The binder covers a helical face of YtxJ, a bacillithiol system redox-active protein from Flavobacteriaceae, along with neighbouring strand and loop residues. This surface mixes acidic and basic side chains with small hydrophobic patches.

The target sequence is: MGFFDQLFNVKPTQTDEASKASEFTWRTLDGLSQLDAVEKLSEEKLVVIFKHSVSCGISNMVWHQFQNEIDFNNDHIEMLYLDLLAHRDVSNEITQRFQVLHQSPQILVIKNGEVLHHASHSAIRLSNIKKFLPESDS

The binder is a nanobody, which starts as: QVQLVESGGGLVRTGGSLRLSCAASGSTNRKLFFKWYRQAPGLQREWIATIRSSGTIRYASSVEGRFTGSRENEETVYLYLNNLEPEDTAVYYCEVLDLQSIELYWGQGTQVTVSS

Predicted starting complex, target first:
Amino acid sequence: MGFFDQLFNVKPTQTDEASKASEFTWRTLDGLSQLDAVEKLSEEKLVVIFKHSVSCGISNMVWHQFQNEIDFNNDHIEMLYLDLLAHRDVSNEITQRFQVLHQSPQILVIKNGEVLHHASHSAIRLSNIKKFLPESDS
Amino acid sequence: QVQLVESGGGLVRTGGSLRLSCAASGSTNRKLFFKWYRQAPGLQREWIATIRSSGTIRYASSVEGRFTGSRENEETVYLYLNNLEPEDTAVYYCEVLDLQSIELYWGQGTQVTVSS
Repeated sequence: MGFFDQLFNVKPTQTDEASKASEFTWRTLDGLSQLDAVEKLSEEKLVVIFKHSVSCGISNMVWHQFQNEIDFNNDHIEMLYLDLLAHRDVSNEITQRFQVLHQSPQILVIKNGEVLHHASHSAIRLSNIKKFLPESDS
Repeated sequence: QVQLVESGGGLVRTGGSLRLSCAASGSTNRKLFFKWYRQAPGLQREWIATIRSSGTIRYASSVEGRFTGSRENEETVYLYLNNLEPEDTAVYYCEVLDLQSIELYWGQGTQVTVSS
């Protein structure tokens, strides 16, 4: 009876607590004009751009693994998603503006208009992003 | 689309005070970052203050202690300019970053003139 017990006993327990822990929101990059806003936003928060290829198995695997690692909210960081196949112009401008050769999948970690870290493929790890977040007492 | 209206500028004597306001319209559900800038004649635009969507405020060192920001609500912020000096004469601008769309908007500016 484990399957039926699991189905009938699965309730949203502590929904308020789960909602609080999952307050994170991805933002979408789909236009060139947004990159000026990204640079300005990076003056206030850590900005991460995730460049994703929806037709690539490795890119999909890394994307899903990375999403599952996220355990924080948007207070100090903004996570931006780019479908690089749909928006090659934005992907190309990121390369030009930030001087990081294109890779897929790829993240760029940006603060004050500068790239603090970039990684591709299996090197994409949340731990390498979290070290740039402020170590607050809370 | 967010639209900005700045107001509150004017002519004031040295030592005087003004309250600037910036009102954004277009969506009440958006998280907006407000920044204040100023530009004196012949100089580059200078960042003055940032008012985050949370209400947390940062100031440039040049105005800290004299200028105070506040957030009325998600759409409206103020900048209180105290102990004004002639070198504070500038056009004051509001910039809004809409976090949902990741877009920037600028106001037209409001003139502040401080007479000696």

Residues are numbered sequentially along each chain, without an antibody numbering scheme. All structures and mutation effects here are computed predictions, not measurements. Each trial mutates the binder and is compared with the best design so far, initially the starting one.

How would you describe the impact of L99D on binding? Strongly negative, the prediction says. In CDR3, L99 rests against the target's L41 and hydrogen-bonds through its backbone to R27. Aspartate keeps both contacts and gains a salt bridge to K45, but sits near the target's acidic E78. Repulsion may outweigh the gain, and the binder's K35 and T50 also lose hydrogen bonds.

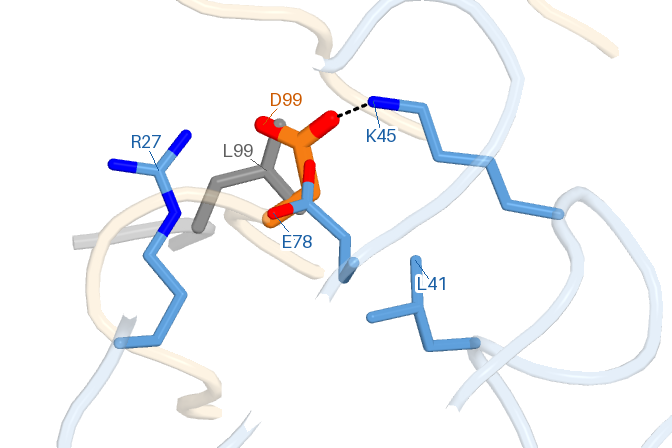
L99D is shown with target R27, L41, K45 and E78, the old side chain in gray, the new one in orange and target residues in blue. Only one of the repeated predictions is pictured each time, with dashes for its possible hydrogen bonds; the description keeps to bonds found in a majority of the models.

Would E103N+L104D make a stronger or a weaker candidate? Much weaker, by prediction. In CDR3, E103 hydrogen-bonds to the target's S33, while L104 lies across D36, A37 and K40. The variant cannot be placed reliably on the target, and this trial alone cannot separate the two mutations.

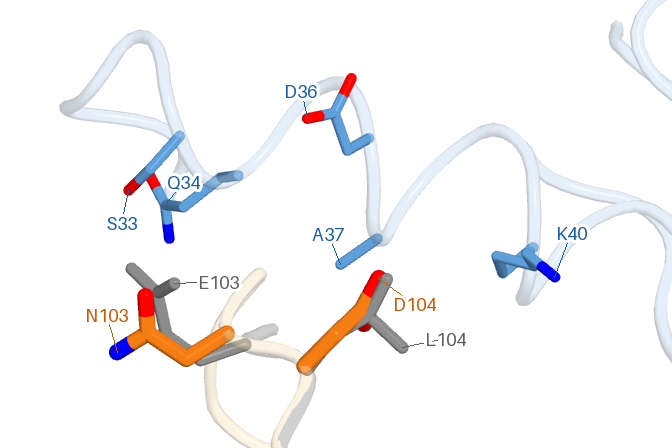
E103N+L104D is overlaid on the earlier pose, with target S33, Q34, D36, A37 and K40.

Characterise the effect of E95P on binding. Very unfavourable: predicted binding suffers badly. The CDR3 residue E95 forms a salt bridge with the target's K40, and with proline no dependable binding arrangement emerges. Proline removes the charge and constrains the backbone, and either could be responsible.

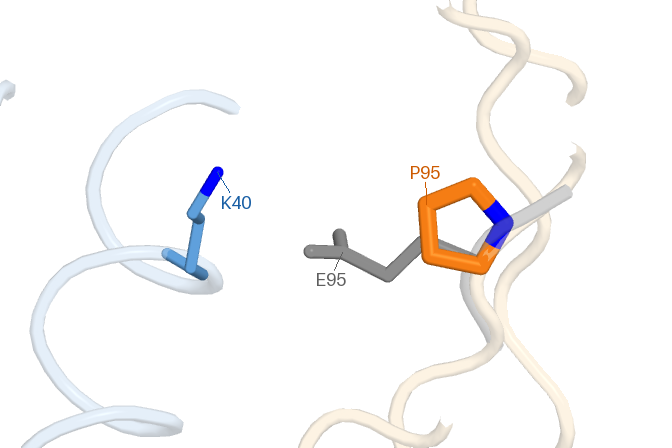
E95P is overlaid on the earlier pose, with target K40.

How does I102L+L104Y bind compared with the best design so far? It is predicted to bind far more weakly. The binder's I102 nestles against the target's R27, Q34 and A37, near L104. The variant's position on the target is uncertain. Altered branching at 102 or a bulky ring at 104 could each spoil the fit.

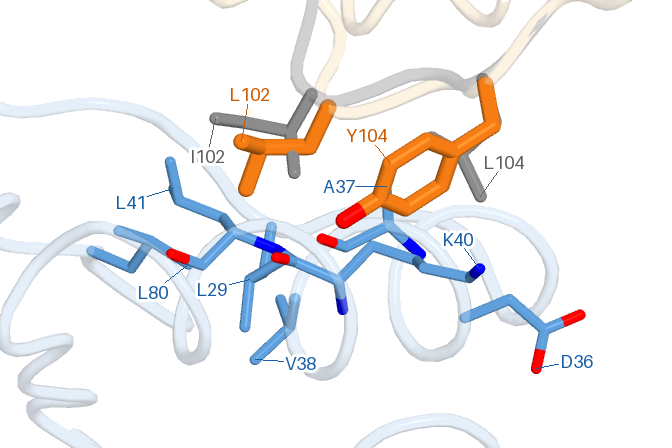
I102L+L104Y is overlaid on the earlier pose, with target residues including D36, A37, K40 and L41.

What impact does S101T have on binding? Negligible, according to the prediction. This CDR3 position hydrogen-bonds to the target's Q34 through its backbone, which threonine does equally well. The extra methyl group seems to add nothing, and serine stays.

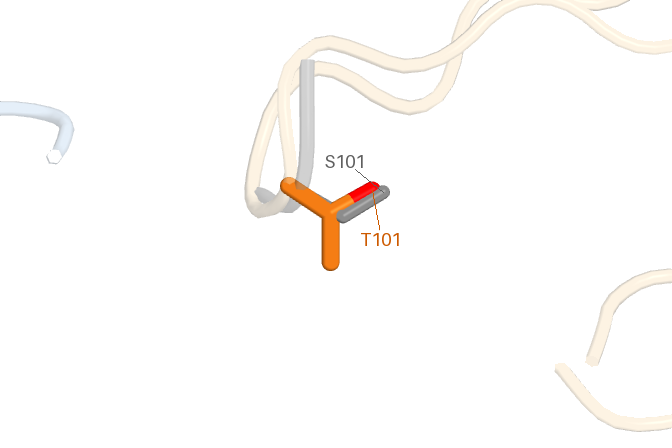
S101T is shown close up, with no target residue near enough to draw.

Is L97F a stronger or a weaker candidate? The modelling makes it much weaker. L97, in CDR3, meets the target's hydrophobic A37 and L41, whereas the phenylalanine variant finds no convincing placement. A rigid aromatic ring is probably too large for this space.

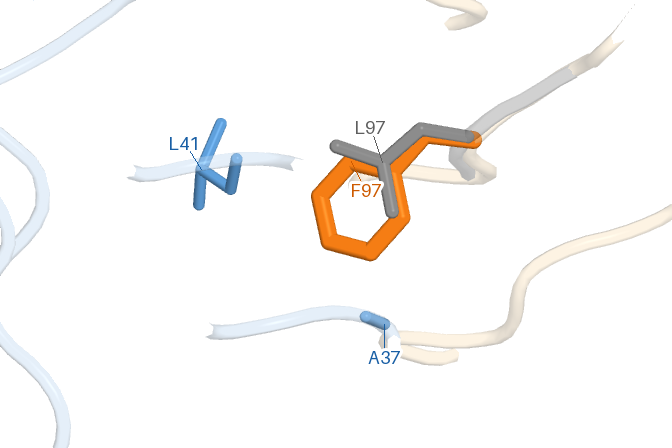
L97F is overlaid on the earlier pose, with target A37 and L41.

Characterise the effect of L104D alone. Very unfavourable: expected binding falls sharply. Leucine's contacts with the target's D36, A37 and K40 give way to an unresolved interface. Aspartate removes hydrophobic surface and may repel D36. This mutation is enough to account for the earlier result with E103N+L104D.

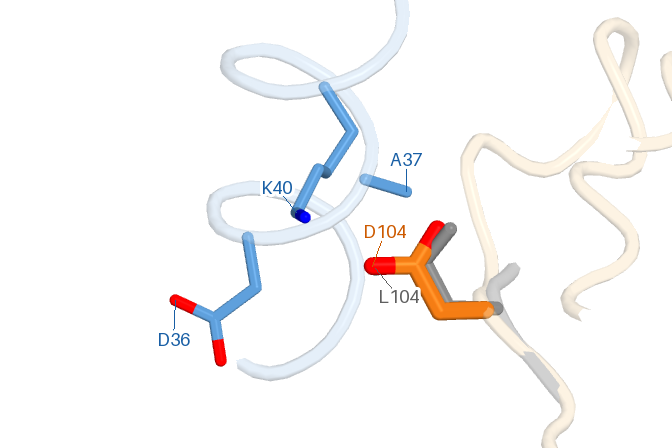
L104D is overlaid on the earlier pose, with target D36, A37 and K40.

How does E103H bind compared with the best design so far? About equally well, in the prediction. Histidine gives up glutamate's hydrogen bond to the target's S33 and only grazes S33, Q34 and A37. That bond apparently contributes little. Glutamate is kept.

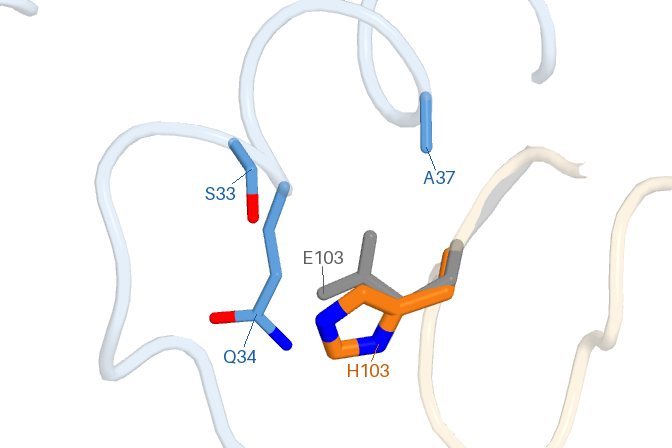
E103H is shown with target S33, Q34 and A37.

How would you describe the impact of L99Q? Negligible, as computed. Glutamine preserves leucine's backbone bond to the target's R27 and its contact with L41, and adds a hydrogen bond to K45. Unlike aspartate, it brings no negative charge near E78, which may be why it is tolerated. Leucine remains.

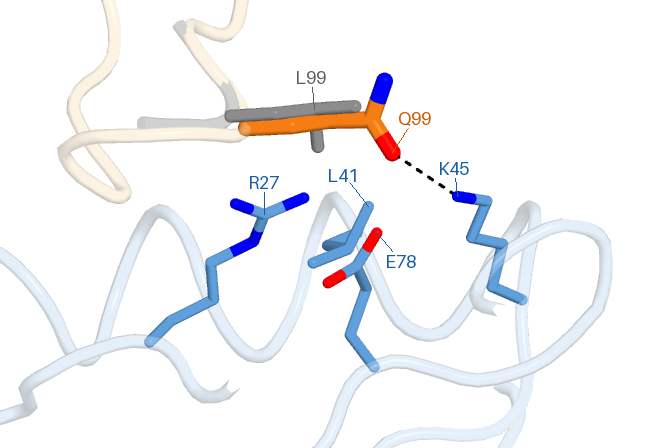
L99Q is shown with target R27, L41, K45 and E78.

Would L99A be a stronger or a weaker candidate? Far weaker, the prediction suggests. Alanine could in principle keep the backbone bond to the target's R27, yet the variant has no trustworthy placement. Taken together, the mutations at 99 suggest a need for an uncharged side chain long enough to cover L41.

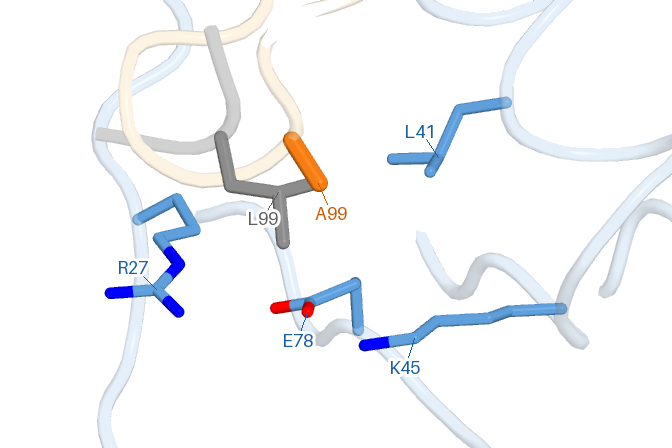
L99A is shown with target R27, L41, K45 and E78.

Characterise the effect of L104N. Very unfavourable: modelled binding drops steeply. Where leucine lies against the target's D36, A37 and K40, asparagine leaves the interface in doubt. Since asparagine is neutral, charge repulsion cannot be the whole story at 104, and losing leucine's hydrophobic surface is the likelier common cause.

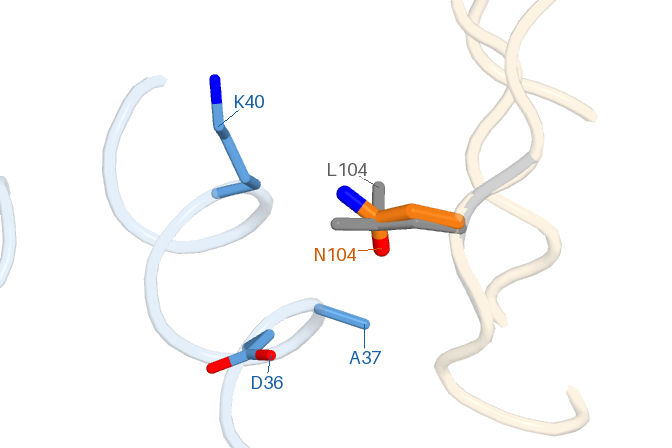
L104N is overlaid on the earlier pose, with target D36, A37 and K40.

How does F33Y+L97I bind compared with the best design so far? It is predicted to bind more tightly. In CDR1, F33 lies against the target's E44 and K45. Tyrosine contacts L41 and E44, and its hydroxyl allows a hydrogen bond to K45. Isoleucine at 97 keeps L41 and trades A37 for K40, while the binder's I102 also leaves A37. Neither mutation is tested alone, so the credit cannot be divided. Both are carried forward.

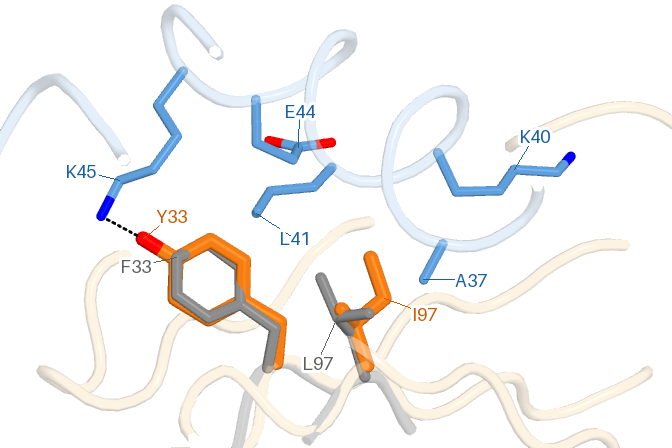
F33Y+L97I is shown with target A37, K40, L41, E44 and K45.

What impact does Y33W have on binding? Strongly negative, by prediction. Tryptophan touches the target's L41, E44 and K45 but loses tyrosine's hydrogen bond to K45. The original phenylalanine also lacks that bond, so the larger ring may be part of the trouble. Tyrosine stays.

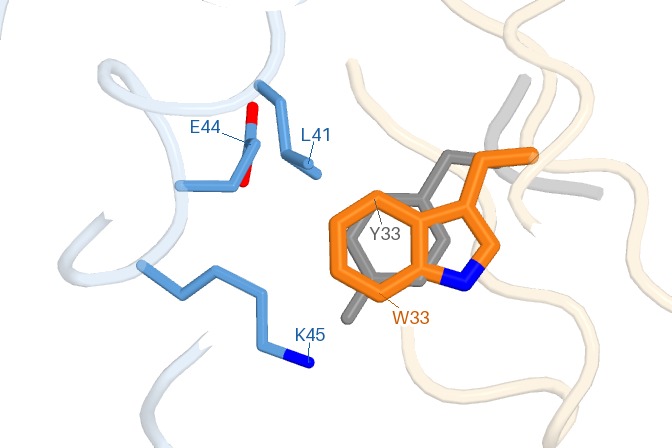
Y33W is shown with target L41, E44 and K45.

Would K31E be a stronger or a weaker candidate? Stronger, as modelled. In CDR1, K31 places a positive charge close to the target's positive R27. Glutamate turns that pairing into a salt bridge, plausibly replacing repulsion with attraction. K31E joins the best design so far.

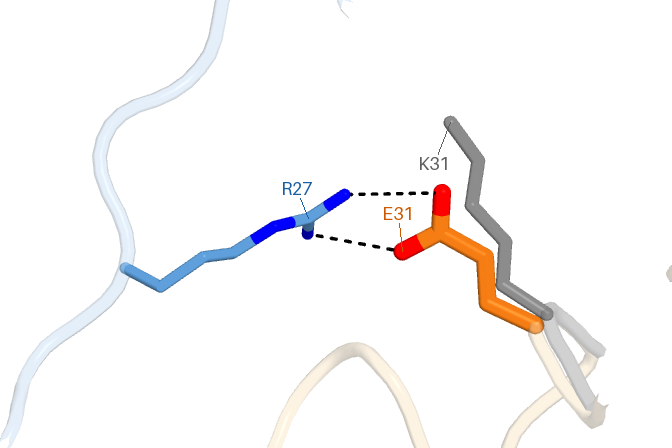
K31E is shown with target R27.

Characterise the effect of E103Q. Neutral: predicted binding is essentially unaltered. Glutamine keeps the hydrogen bond to the target's S33 without glutamate's charge. As with histidine, the position appears forgiving, and glutamate is retained.

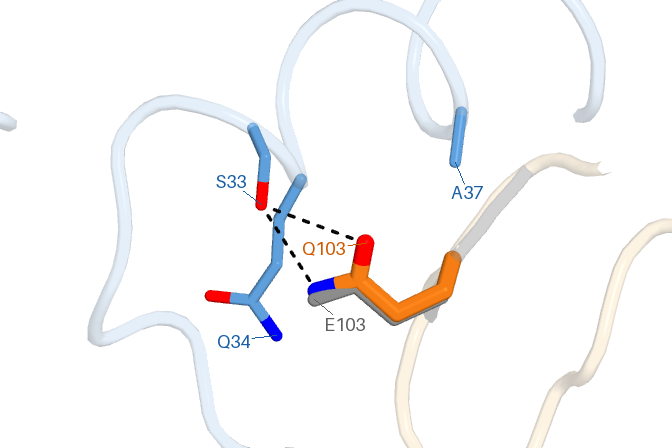
E103Q is shown with target S33, Q34 and A37.

How does K35R bind compared with the best design so far? It is expected to bind more tightly. This CDR1 lysine forms salt bridges with the target's E43 and E44 and hydrogen-bonds to the backbone of K40. Arginine keeps the salt bridges, loses the backbone bond and brings its charge near K40, so the contacts do not explain the gain. Its broad guanidinium group may engage the glutamates better. The mutation is kept.

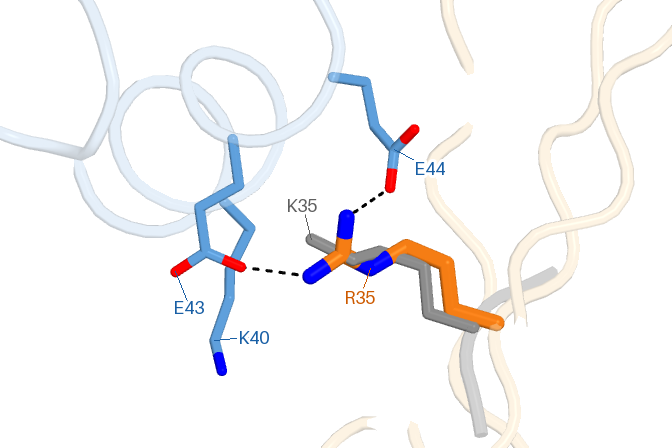
K35R is shown with target K40, E43 and E44.

The best design overall carries K31E+F33Y+K35R+L97I and is predicted to bind far better than the start, with a confidently modelled interface. Its sequence is: QVQLVESGGGLVRTGGSLRLSCAASGSTNRELYFRWYRQAPGLQREWIATIRSSGTIRYASSVEGRFTGSRENEETVYLYLNNLEPEDTAVYYCEVIDLQSIELYWGQGTQVTVSS

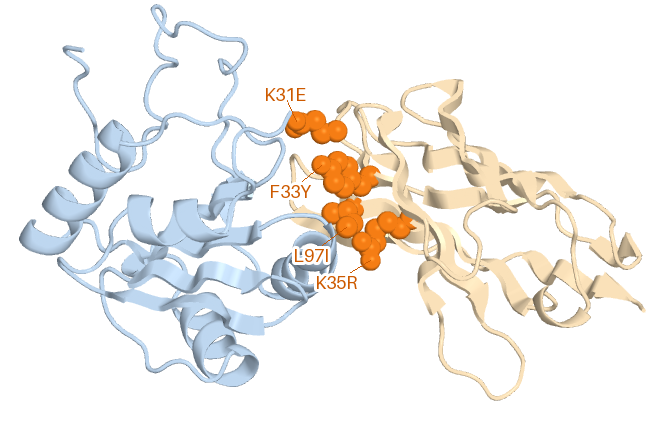
The final complex shows the target in pale blue, the binder in pale orange and the side chains that differ from the start as orange spheres.

The predictions favour a binder that complements this target's charges: acidic residues at 31 and 95, facing the target's R27 and K40, and arginine at 35, facing E43 and E44. The binder's Y37, T50, R52 and R58 add polar contacts, though they are untested here.

Between these charges, the predictions favour well-fitted side chains around the target's A37, K40 and L41: tyrosine at 33 together with isoleucine at 97, leucine or glutamine at 99, and leucine at 104. Positions 101 and 103 tolerate the single mutations tried. The choices to avoid are tryptophan at 33, proline at 95, phenylalanine at 97, alanine or aspartate at 99, small polar residues at 104, and the combination I102L+L104Y.